The target is the PTS EIIB type-1 domain of UU178, a putative phosphotransferase enzyme IIB component from Ureaplasma parvum serovar 3.

Target sequence: PFSLNDFYNCIGSKNNLVNVDATINTLKIELKEINALNNEKLKVLGAKGIMCNQTKISIIFGDFCLELKELIKKDLFS

Starting antibody Fv, numbered sequentially along its heavy (H:) and light (L:) chains: VH: EVQLVQSGAEVKKPGASVKVSCKASGYTFTDYDIHWVRQAPGQGLEWIGGINPYNGKPVYRRKFQGRVTMTADTSTSTVYMELSSLRSEDTAVYYCARGMYIIAFNVWGQGTLVTVSS VL: DVQVTQSPSSLSASVGDRVTITCRSSQSSEDDFFKSYLSWYLHKPGKAPQLLIYEVSSRASGVPDRFSGSGSGTDFTLTISSLQPEDFATYYCMQFDSTSLTFGQGTKVEIK

A model of the two together, with the target as the first chain:
Amino acid sequence: PFSLNDFYNCIGSKNNLVNVDATINTLKIELKEINALNNEKLKVLGAKGIMCNQTKISIIFGDFCLELKELIKKDLFS
Amino acid sequence: EVQLVQSGAEVKKPGASVKVSCKASGYTFTDYDIHWVRQAPGQGLEWIGGINPYNGKPVYRRKFQGRVTMTADTSTSTVYMELSSLRSEDTAVYYCARGMYIIAFNVWGQGTLVTVSS
Amino acid sequence: DVQVTQSPSSLSASVGDRVTITCRSSQSSEDDFFKSYLSWYLHKPGKAPQLLIYEVSSRASGVPDRFSGSGSGTDFTLTISSLQPEDFATYYCMQFDSTSLTFGQGTKVEIK
């Protein structure tokens, strides 16, 4: 539903991503710098809820989160 | 094709410094960290430190704090590692490696032999 | 700093053998949110190290399926199900501990 670059812009940069995991409708990420997280941009991409605990963030999206996680991992090791 | 290409072998005397370069190509330089790992003869791999080229901030293993300096030059897509006050124990092959989320090193330079002998 | 110990330090094996290498860390990096940050590398003399496994059990691109990783907490295993001639090398695990990275001391796999 959106490009990986759109997602990376929501977290500041691709370099900011420390880890990613997912459930069916939730994306879980860890960031180097939490201050780069842009909640408003995430909402524009369709985030329905955003939960932060320090540098670990859960983003409730649509049912594509498992696929999004795999696309992100593939992109990072390309 | 993602590549890291390192500078050539160095021979140094104890007490000197060495500066090794690592030139990145085939990807957006500031998207990934660069780490340095060495292997002394007959020894295992040893992490020295890494640098985030997006903001220029390094992290060093405590053992090397005060003797190592890592810098990044975004205009040439090159990272440098300088090790000072060299000792014979610093004789090793030095590798740069591209690091990433989950802190795994998926692309490595070819290695640079640094020999420290009196 | 986290201490990371591999065992054995070396082993002799024949082509076709099943090889198991273990990696134990002094602290777990695992939490409720993410899996452990443990990876495995293959290193041959004169060549750069090669990533085999990341995130405990994920094979890197191009790595044959005879290589598998498992484990949790502080104990991790690399398994080579049927050793091939190109697999004679030294293997290292590496763990991330929030601010530093630590390699195991290595396991040398030699031809019998």

Every structure and outcome here comes from computation, not from an assay.

## Variant 1: H:N106F/L:F34Y

H:N106F/L:F34Y likely leaves complex formation about the same. In CDR-H3, H:Phe106 rests against target Phe77, as the asparagine does. In CDR-L1, L:Phe34 spreads over target Asn19 to Asp21 and Lys28 to Glu30, whereas tyrosine meets only Glu30 and Lys56. Its new hydrogen bond to Glu30 comes as L:Tyr37 loses one to the same residue, suggesting an even trade. The starting design remains the current lead.

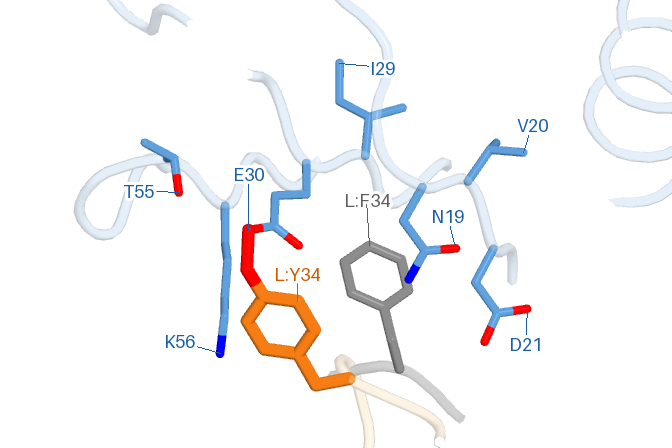
L:F34Y beside target Asn19, Glu30 and Lys56, with the old side chain gray, the new one orange and target residues blue. Here and below, any dashes link polar atoms that lie close in one sampled model; a bond that most other predictions lack is treated as absent in the text.

## Variant 2: H:I102Q

Binding is modelled for H:I102Q, which helps slightly. In CDR-H3, H:Ile102 shares a backbone hydrogen bond with target Val18, while glutamine only grazes Val18 and Asn19. These contacts do not explain the gain, but the variant becomes the current lead.

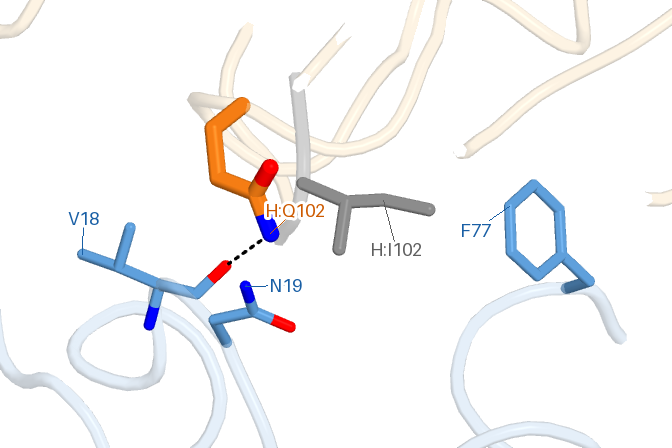
H:I102Q near target Val18, Asn19 and Phe77.

## Variant 3: H:R98S

Predicted affinity for the H:R98S variant drops sharply. From the base of CDR-H3, H:Arg98 donates a hydrogen bond to the backbone of target Ser78. With serine, the antibody cannot be placed reliably on the target, so there are no new contacts to interpret. Arginine's reach may be needed for that bond, or to support the loop, and it is kept.

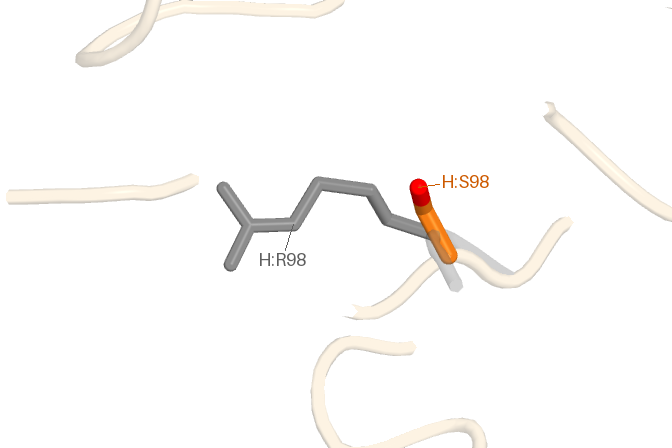
H:R98S with the old binder laid onto the new pose and no target residue near enough to draw.

## Variant 4: H:Q102G

H:Q102G likely has little effect on complex formation. Glycine replaces glutamine's faint touch on target Val18 and Asn19 with a backbone hydrogen bond to Val18, while H:Met100 loses contact with target Leu76. Removing a whole side chain at no evident cost suggests that it contributes little directly. The current lead keeps glutamine.

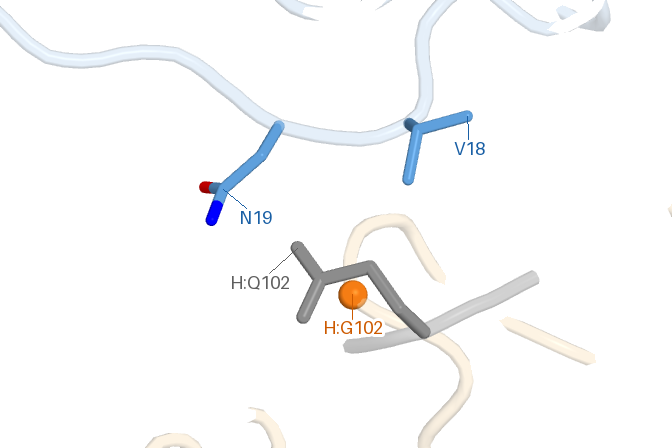
H:Q102G beside target Val18 and Asn19.

## Variant 5: H:M100V/L:A60L

Binding is evaluated for H:M100V/L:A60L, which is predicted to help. In CDR-H3, H:Met100 contacts target Leu76, while valine meets both Leu76 and Phe77. In CDR-L2, L:Ala60 has no consistent partner, but leucine reaches Phe77 too. Fuller burial of this hydrophobic pair at the end of a target helix is a plausible reason, though neither swap can be credited alone. Both enter the current lead.

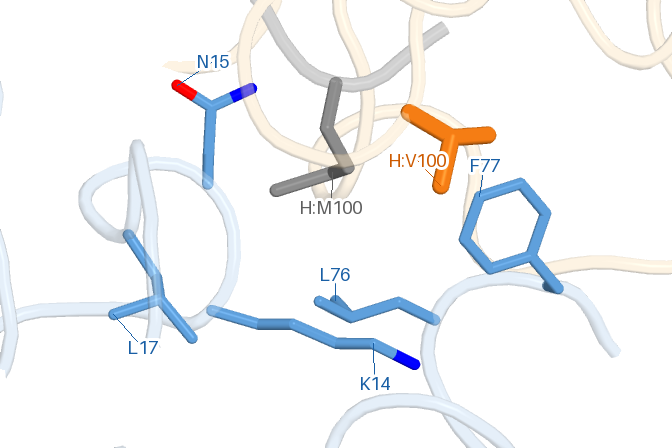
H:M100V among target Lys14, Asn15, Leu17, Leu76 and Phe77.

## Variant 6: H:N106L

Predicted affinity for the H:N106L variant stays about the same. Leucine lies against target Phe77 just as asparagine does, and a new salt bridge from H:Asp31 to target Lys14 brings no net benefit. Together with the earlier phenylalanine, this suggests that position 106 gains little from being hydrophobic. The swap is dropped.

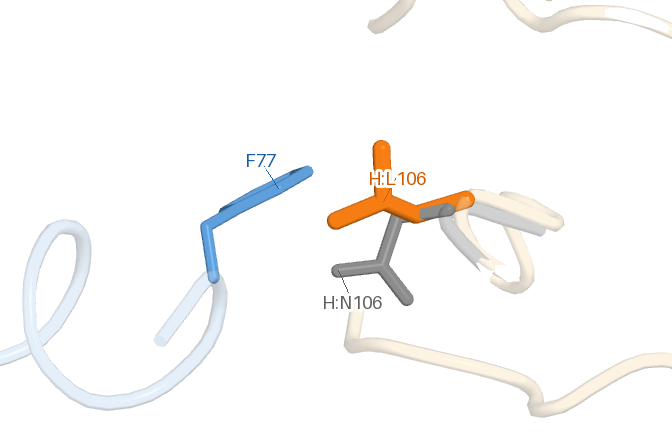
H:N106L next to target Phe77.

## Variant 7: H:P53H

H:P53H is predicted to disfavor complex formation, though with some doubt. Both proline and histidine at this CDR-H2 position merely brush target Asn15. Around them, H:Thr30 and H:Asn52 lose their hydrogen bonds to Asn15, while H:Tyr32 and H:Tyr54 gain backbone ones. Proline's rigid ring may hold the loop in a more useful shape, and it stays.

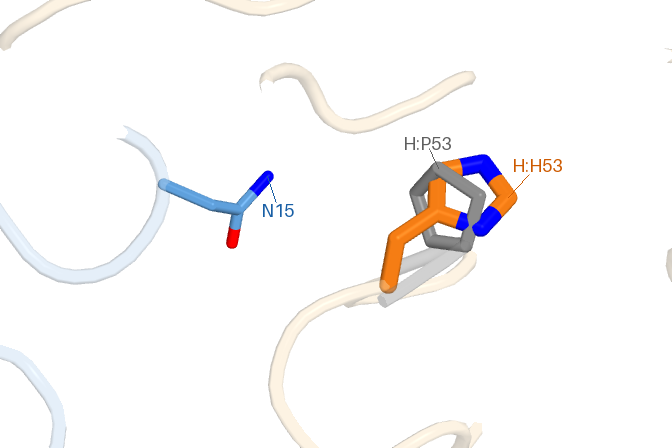
H:P53H next to target Asn15.

## Variant 8: H:Y101M

Binding is computed for H:Y101M, which helps greatly. In the middle of CDR-H3, H:Tyr101 contacts target Asn19, Lys73 and Leu76. Methionine gives up Lys73 but adds Leu17, Val18 and Val20, and H:Ile103 now meets Asn19. A flexible, nonpolar chain probably fits between the target's strand and helix better than a broad ring does. The gain comes despite H:Tyr32 losing target Lys14, and this variant becomes the current lead.

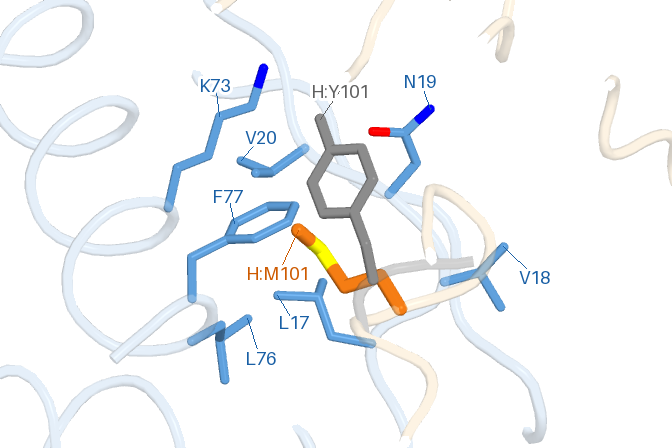
H:Y101M among target Leu17 to Val20, Lys73 and Leu76.

## Variant 9: H:M101K

Predicted affinity for the H:M101K variant falls steeply. Lysine retains target Val18 and Leu76 but loses Leu17, Asn19 and Val20. The backbone hydrogen bond that H:Gln102 makes to Val18 in the current lead also disappears. Lysine is long and flexible like methionine, so the likely problem is placing a charge among nonpolar groups. Methionine stays.

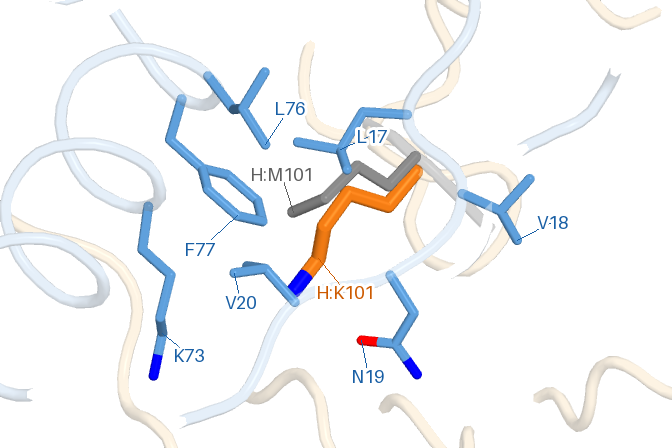
H:M101K among target Leu17 to Val20, Lys73 and Leu76.

## Variant 10: L:F33Q

L:F33Q likely leaves complex formation largely unaffected. In CDR-L1, L:Phe33 lies across target strand residues Lys28, Lys56 and Ile57 and makes a backbone hydrogen bond to Lys28. Glutamine only skims target Asp21 and Lys56. Extensive contact need not mean a large contribution, and this ring appears dispensable. With nothing gained, the current lead is unchanged.

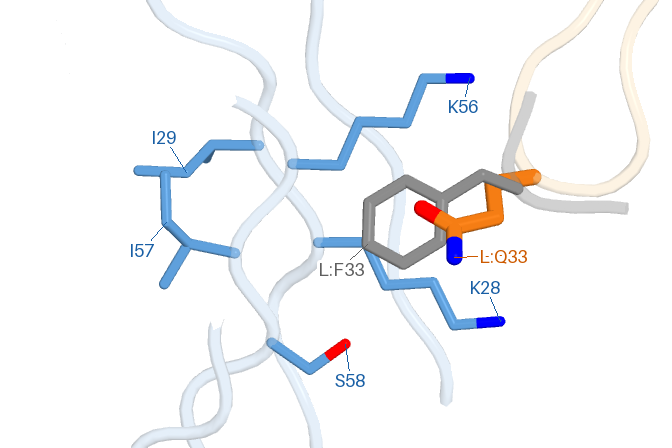
L:F33Q near target Lys28, Lys56 and Ile57.

## Variant 11: H:Q102W

Binding is modelled for H:Q102W, which neither helps nor hurts. Tryptophan preserves glutamine's packing and backbone hydrogen bond with target Val18 and extends to Lys32. Meanwhile, H:Ile103 slips off target Asn19 and H:Asn106 off Phe77. Tolerance of both glycine and tryptophan fits a position that works mostly through its backbone. Glutamine is retained.

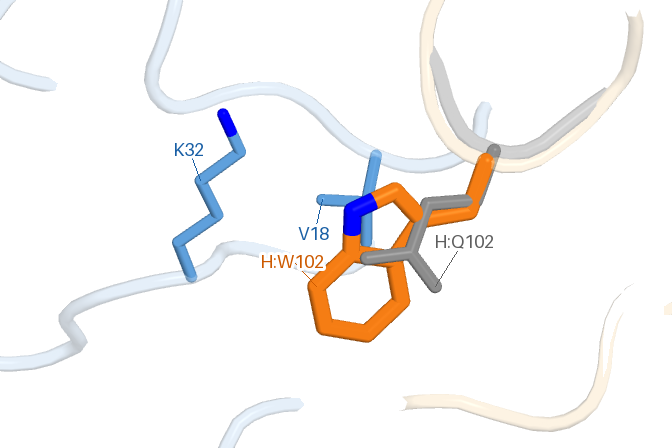
H:Q102W beside target Val18 and Lys32.

## Variant 12: H:T30H/H:M101L

Predicted affinity for the H:T30H/H:M101L variant goes down. In CDR-H1, histidine keeps threonine's backbone hydrogen bond to target Asn15. H:Leu101, however, loses methionine's hold on target Leu17 through Val20 and touches only Lys73 and Leu76 on the helix. The shorter, branched leucine is the likelier cause, although the paired swaps leave that unproven. Neither is carried forward.

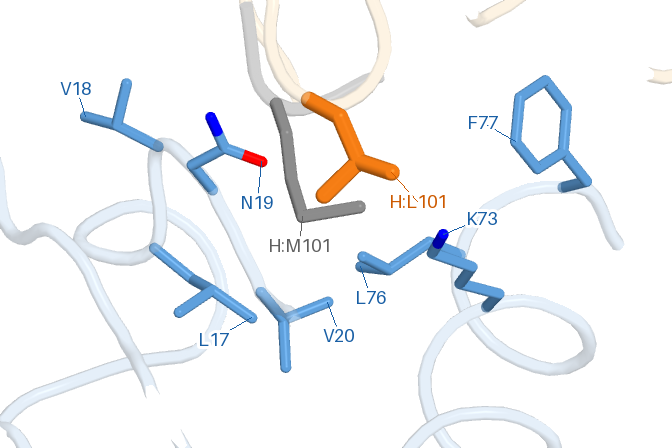
H:M101L among target Leu17 to Val20, Lys73 and Leu76.

## Variant 13: H:Y32L

H:Y32L likely disfavors complex formation strongly. In CDR-H1, H:Tyr32 leans on target Leu76 and hydrogen-bonds to its backbone, whereas leucine hardly reaches Leu76 or Asn15. The disturbance spreads to CDR-H3, where H:Val100 loses Leu76 and H:Met101 loses target Leu17 and Val18. The flat ring may therefore brace its neighbors as well as touch the target. The current lead keeps tyrosine.

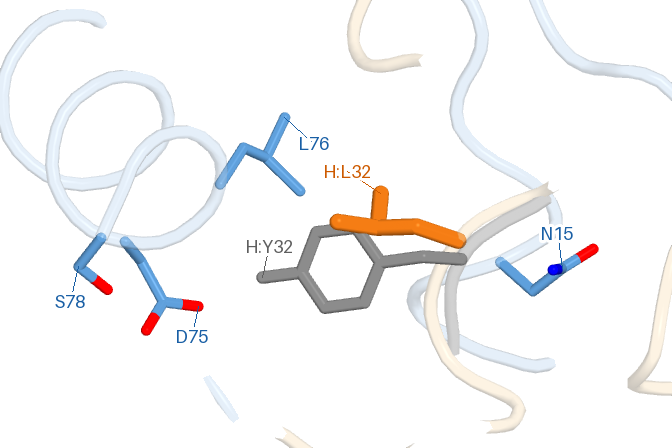
H:Y32L near target Asn15, Asp75, Leu76 and Ser78.

## Variant 14: H:V100R

Binding is computed for H:V100R, which hurts it badly. Valine covers target Leu76 and Phe77, while arginine keeps only Phe77 and brings its positive charge close to target Lys73. H:Arg98 also loses its bond to target Ser78, and H:Met101 withdraws from Leu17 and Val18. Both charge repulsion and excess bulk could contribute. Valine stays.

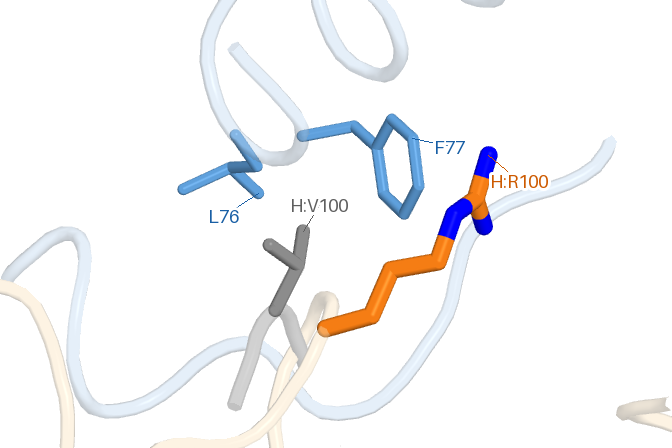
H:V100R beside target Leu76 and Phe77.

## Variant 15: L:L60M

Predicted affinity for the L:L60M variant is essentially unchanged. In the current lead, L:Leu60 makes only glancing contact with target Phe77. Methionine settles more fully against that ring, but H:Asn106 leaves it, and other contacts shift in both directions. These changes may simply cancel, and leucine is kept.

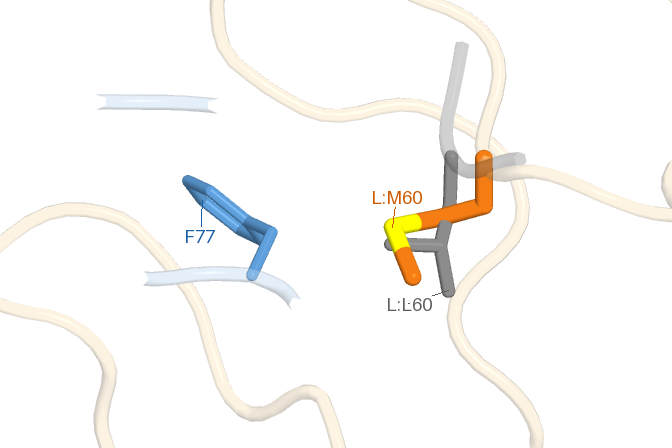
L:L60M next to target Phe77.

## Variant 16: H:Y32H

H:Y32H likely makes little difference to complex formation. Histidine loses tyrosine's hydrogen bond to the backbone of target Leu76 but still presses against that residue. Set beside the leucine result, this suggests that a flat aromatic ring matters more here than the hydroxyl does. The swap is not adopted.

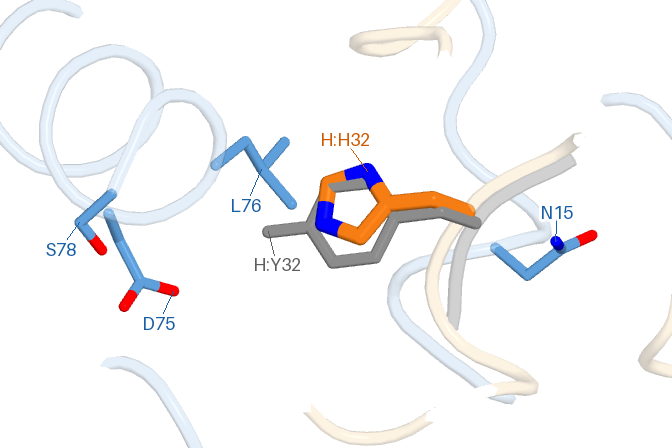
H:Y32H near target Asn15, Asp75, Leu76 and Ser78.

## Variant 17: H:Y32H/H:Y54F

Binding is evaluated for H:Y32H/H:Y54F, which is predicted neither to help nor to hurt. H:His32 again contacts target Leu76 without the hydrogen bond. In CDR-H2, H:Phe54 covers target Ser13 and Asn15 just as tyrosine does. Both hydroxyls seem optional while the rings remain. The current lead stands.

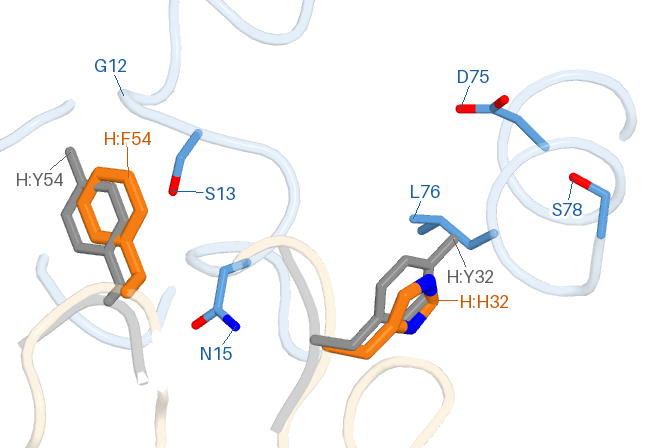
H:Y32H/H:Y54F near target Ser13, Asn15 and Leu76.

## Variant 18: L:F34L

Predicted affinity for the L:F34L variant holds about level. Leucine keeps phenylalanine's contacts across the two target strands, apart from Lys28, and adds a backbone hydrogen bond to Asn19. Nearby, L:Asp31 loses its salt bridge to target Lys56. This surface apparently accepts an aliphatic side chain about as readily as a ring, and the current lead retains phenylalanine.

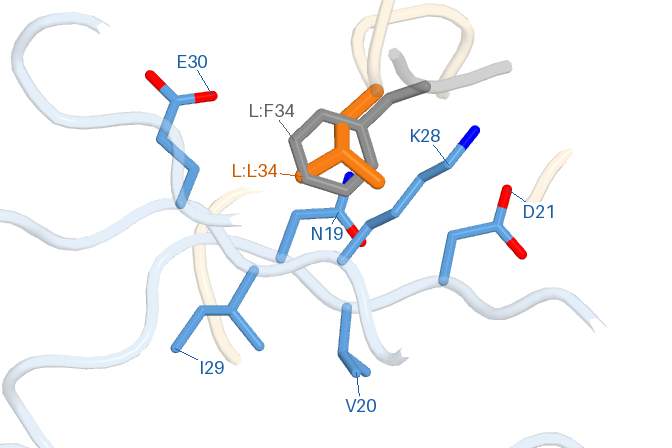
L:F34L over target Asn19 to Asp21 and Lys28 to Glu30.

## Variant 19: L:Y37H

L:Y37H likely favors complex formation slightly. At this CDR-L1 position, both tyrosine and histidine sit against target Asn19 and hydrogen-bond to it. The smaller polar ring might suit that amide better, but the unchanged contacts do not explain the gain. The swap joins the current lead.

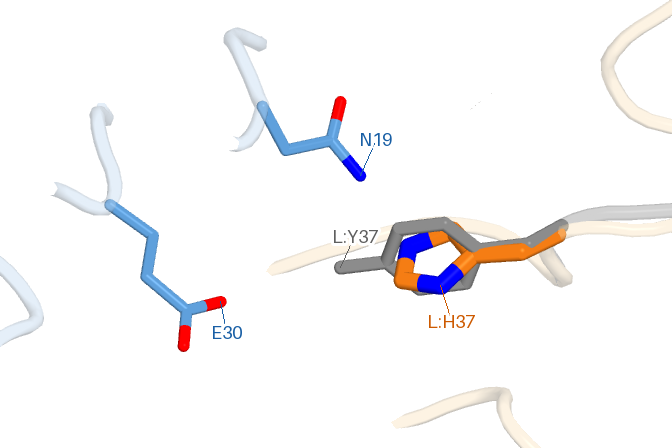
L:Y37H beside target Asn19 and Glu30.

## The final design

The best design carries H:M100V/H:Y101M/H:I102Q/L:Y37H/L:A60L. It is predicted to bind far better than the starting antibody, and its interface is modelled with confidence.

Final sequence: VH: EVQLVQSGAEVKKPGASVKVSCKASGYTFTDYDIHWVRQAPGQGLEWIGGINPYNGKPVYRRKFQGRVTMTADTSTSTVYMELSSLRSEDTAVYYCARGVMQIAFNVWGQGTLVTVSS VL: DVQVTQSPSSLSASVGDRVTITCRSSQSSEDDFFKSHLSWYLHKPGKAPQLLIYEVSSRLSGVPDRFSGSGSGTDFTLTISSLQPEDFATYYCMQFDSTSLTFGQGTKVEIK

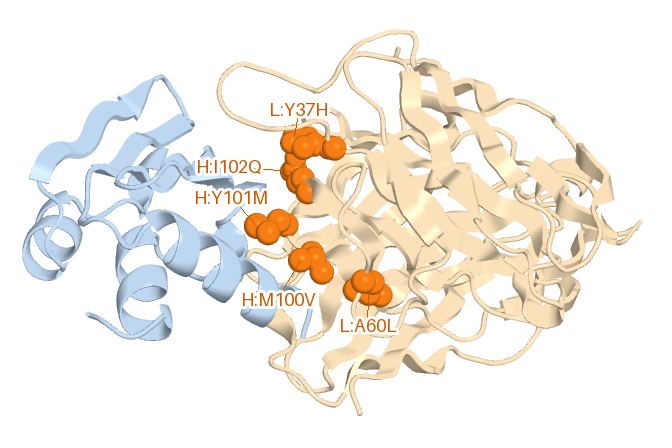
The whole final complex, with the target pale blue, the binder pale orange and side chains that differ from the start as orange spheres.

## What this target wants

The predictions favor a CDR-H3 that bridges target Leu17 to Val20 and the helix end at Leu76 and Phe77. Methionine at H:101, long, unbranched and uncharged, gives the clearest gain. Compact valine at H:100 helps when introduced with leucine at L:60. Around them, the models favor arginine at H:98 to reach the backbone of target Ser78, and an aromatic ring, tyrosine or histidine, at H:32 against Leu76.

Among the polar contacts, histidine at L:37 is slightly preferred beside target Asn19, and H:Pro53 is probably worth keeping near the hydrogen bonds to target Asn15. Glutamine has a small edge over isoleucine at H:102, but that position tolerates very different sizes. H:54, H:106, L:33 and L:34 also accept the swaps tried.

The predictions argue most strongly against lysine at H:101, arginine at H:100, leucine at H:32 and serine at H:98. Even leucine at H:101 is suspect, so the center of this interface appears to need the proper side-chain shape as well as nonpolar character.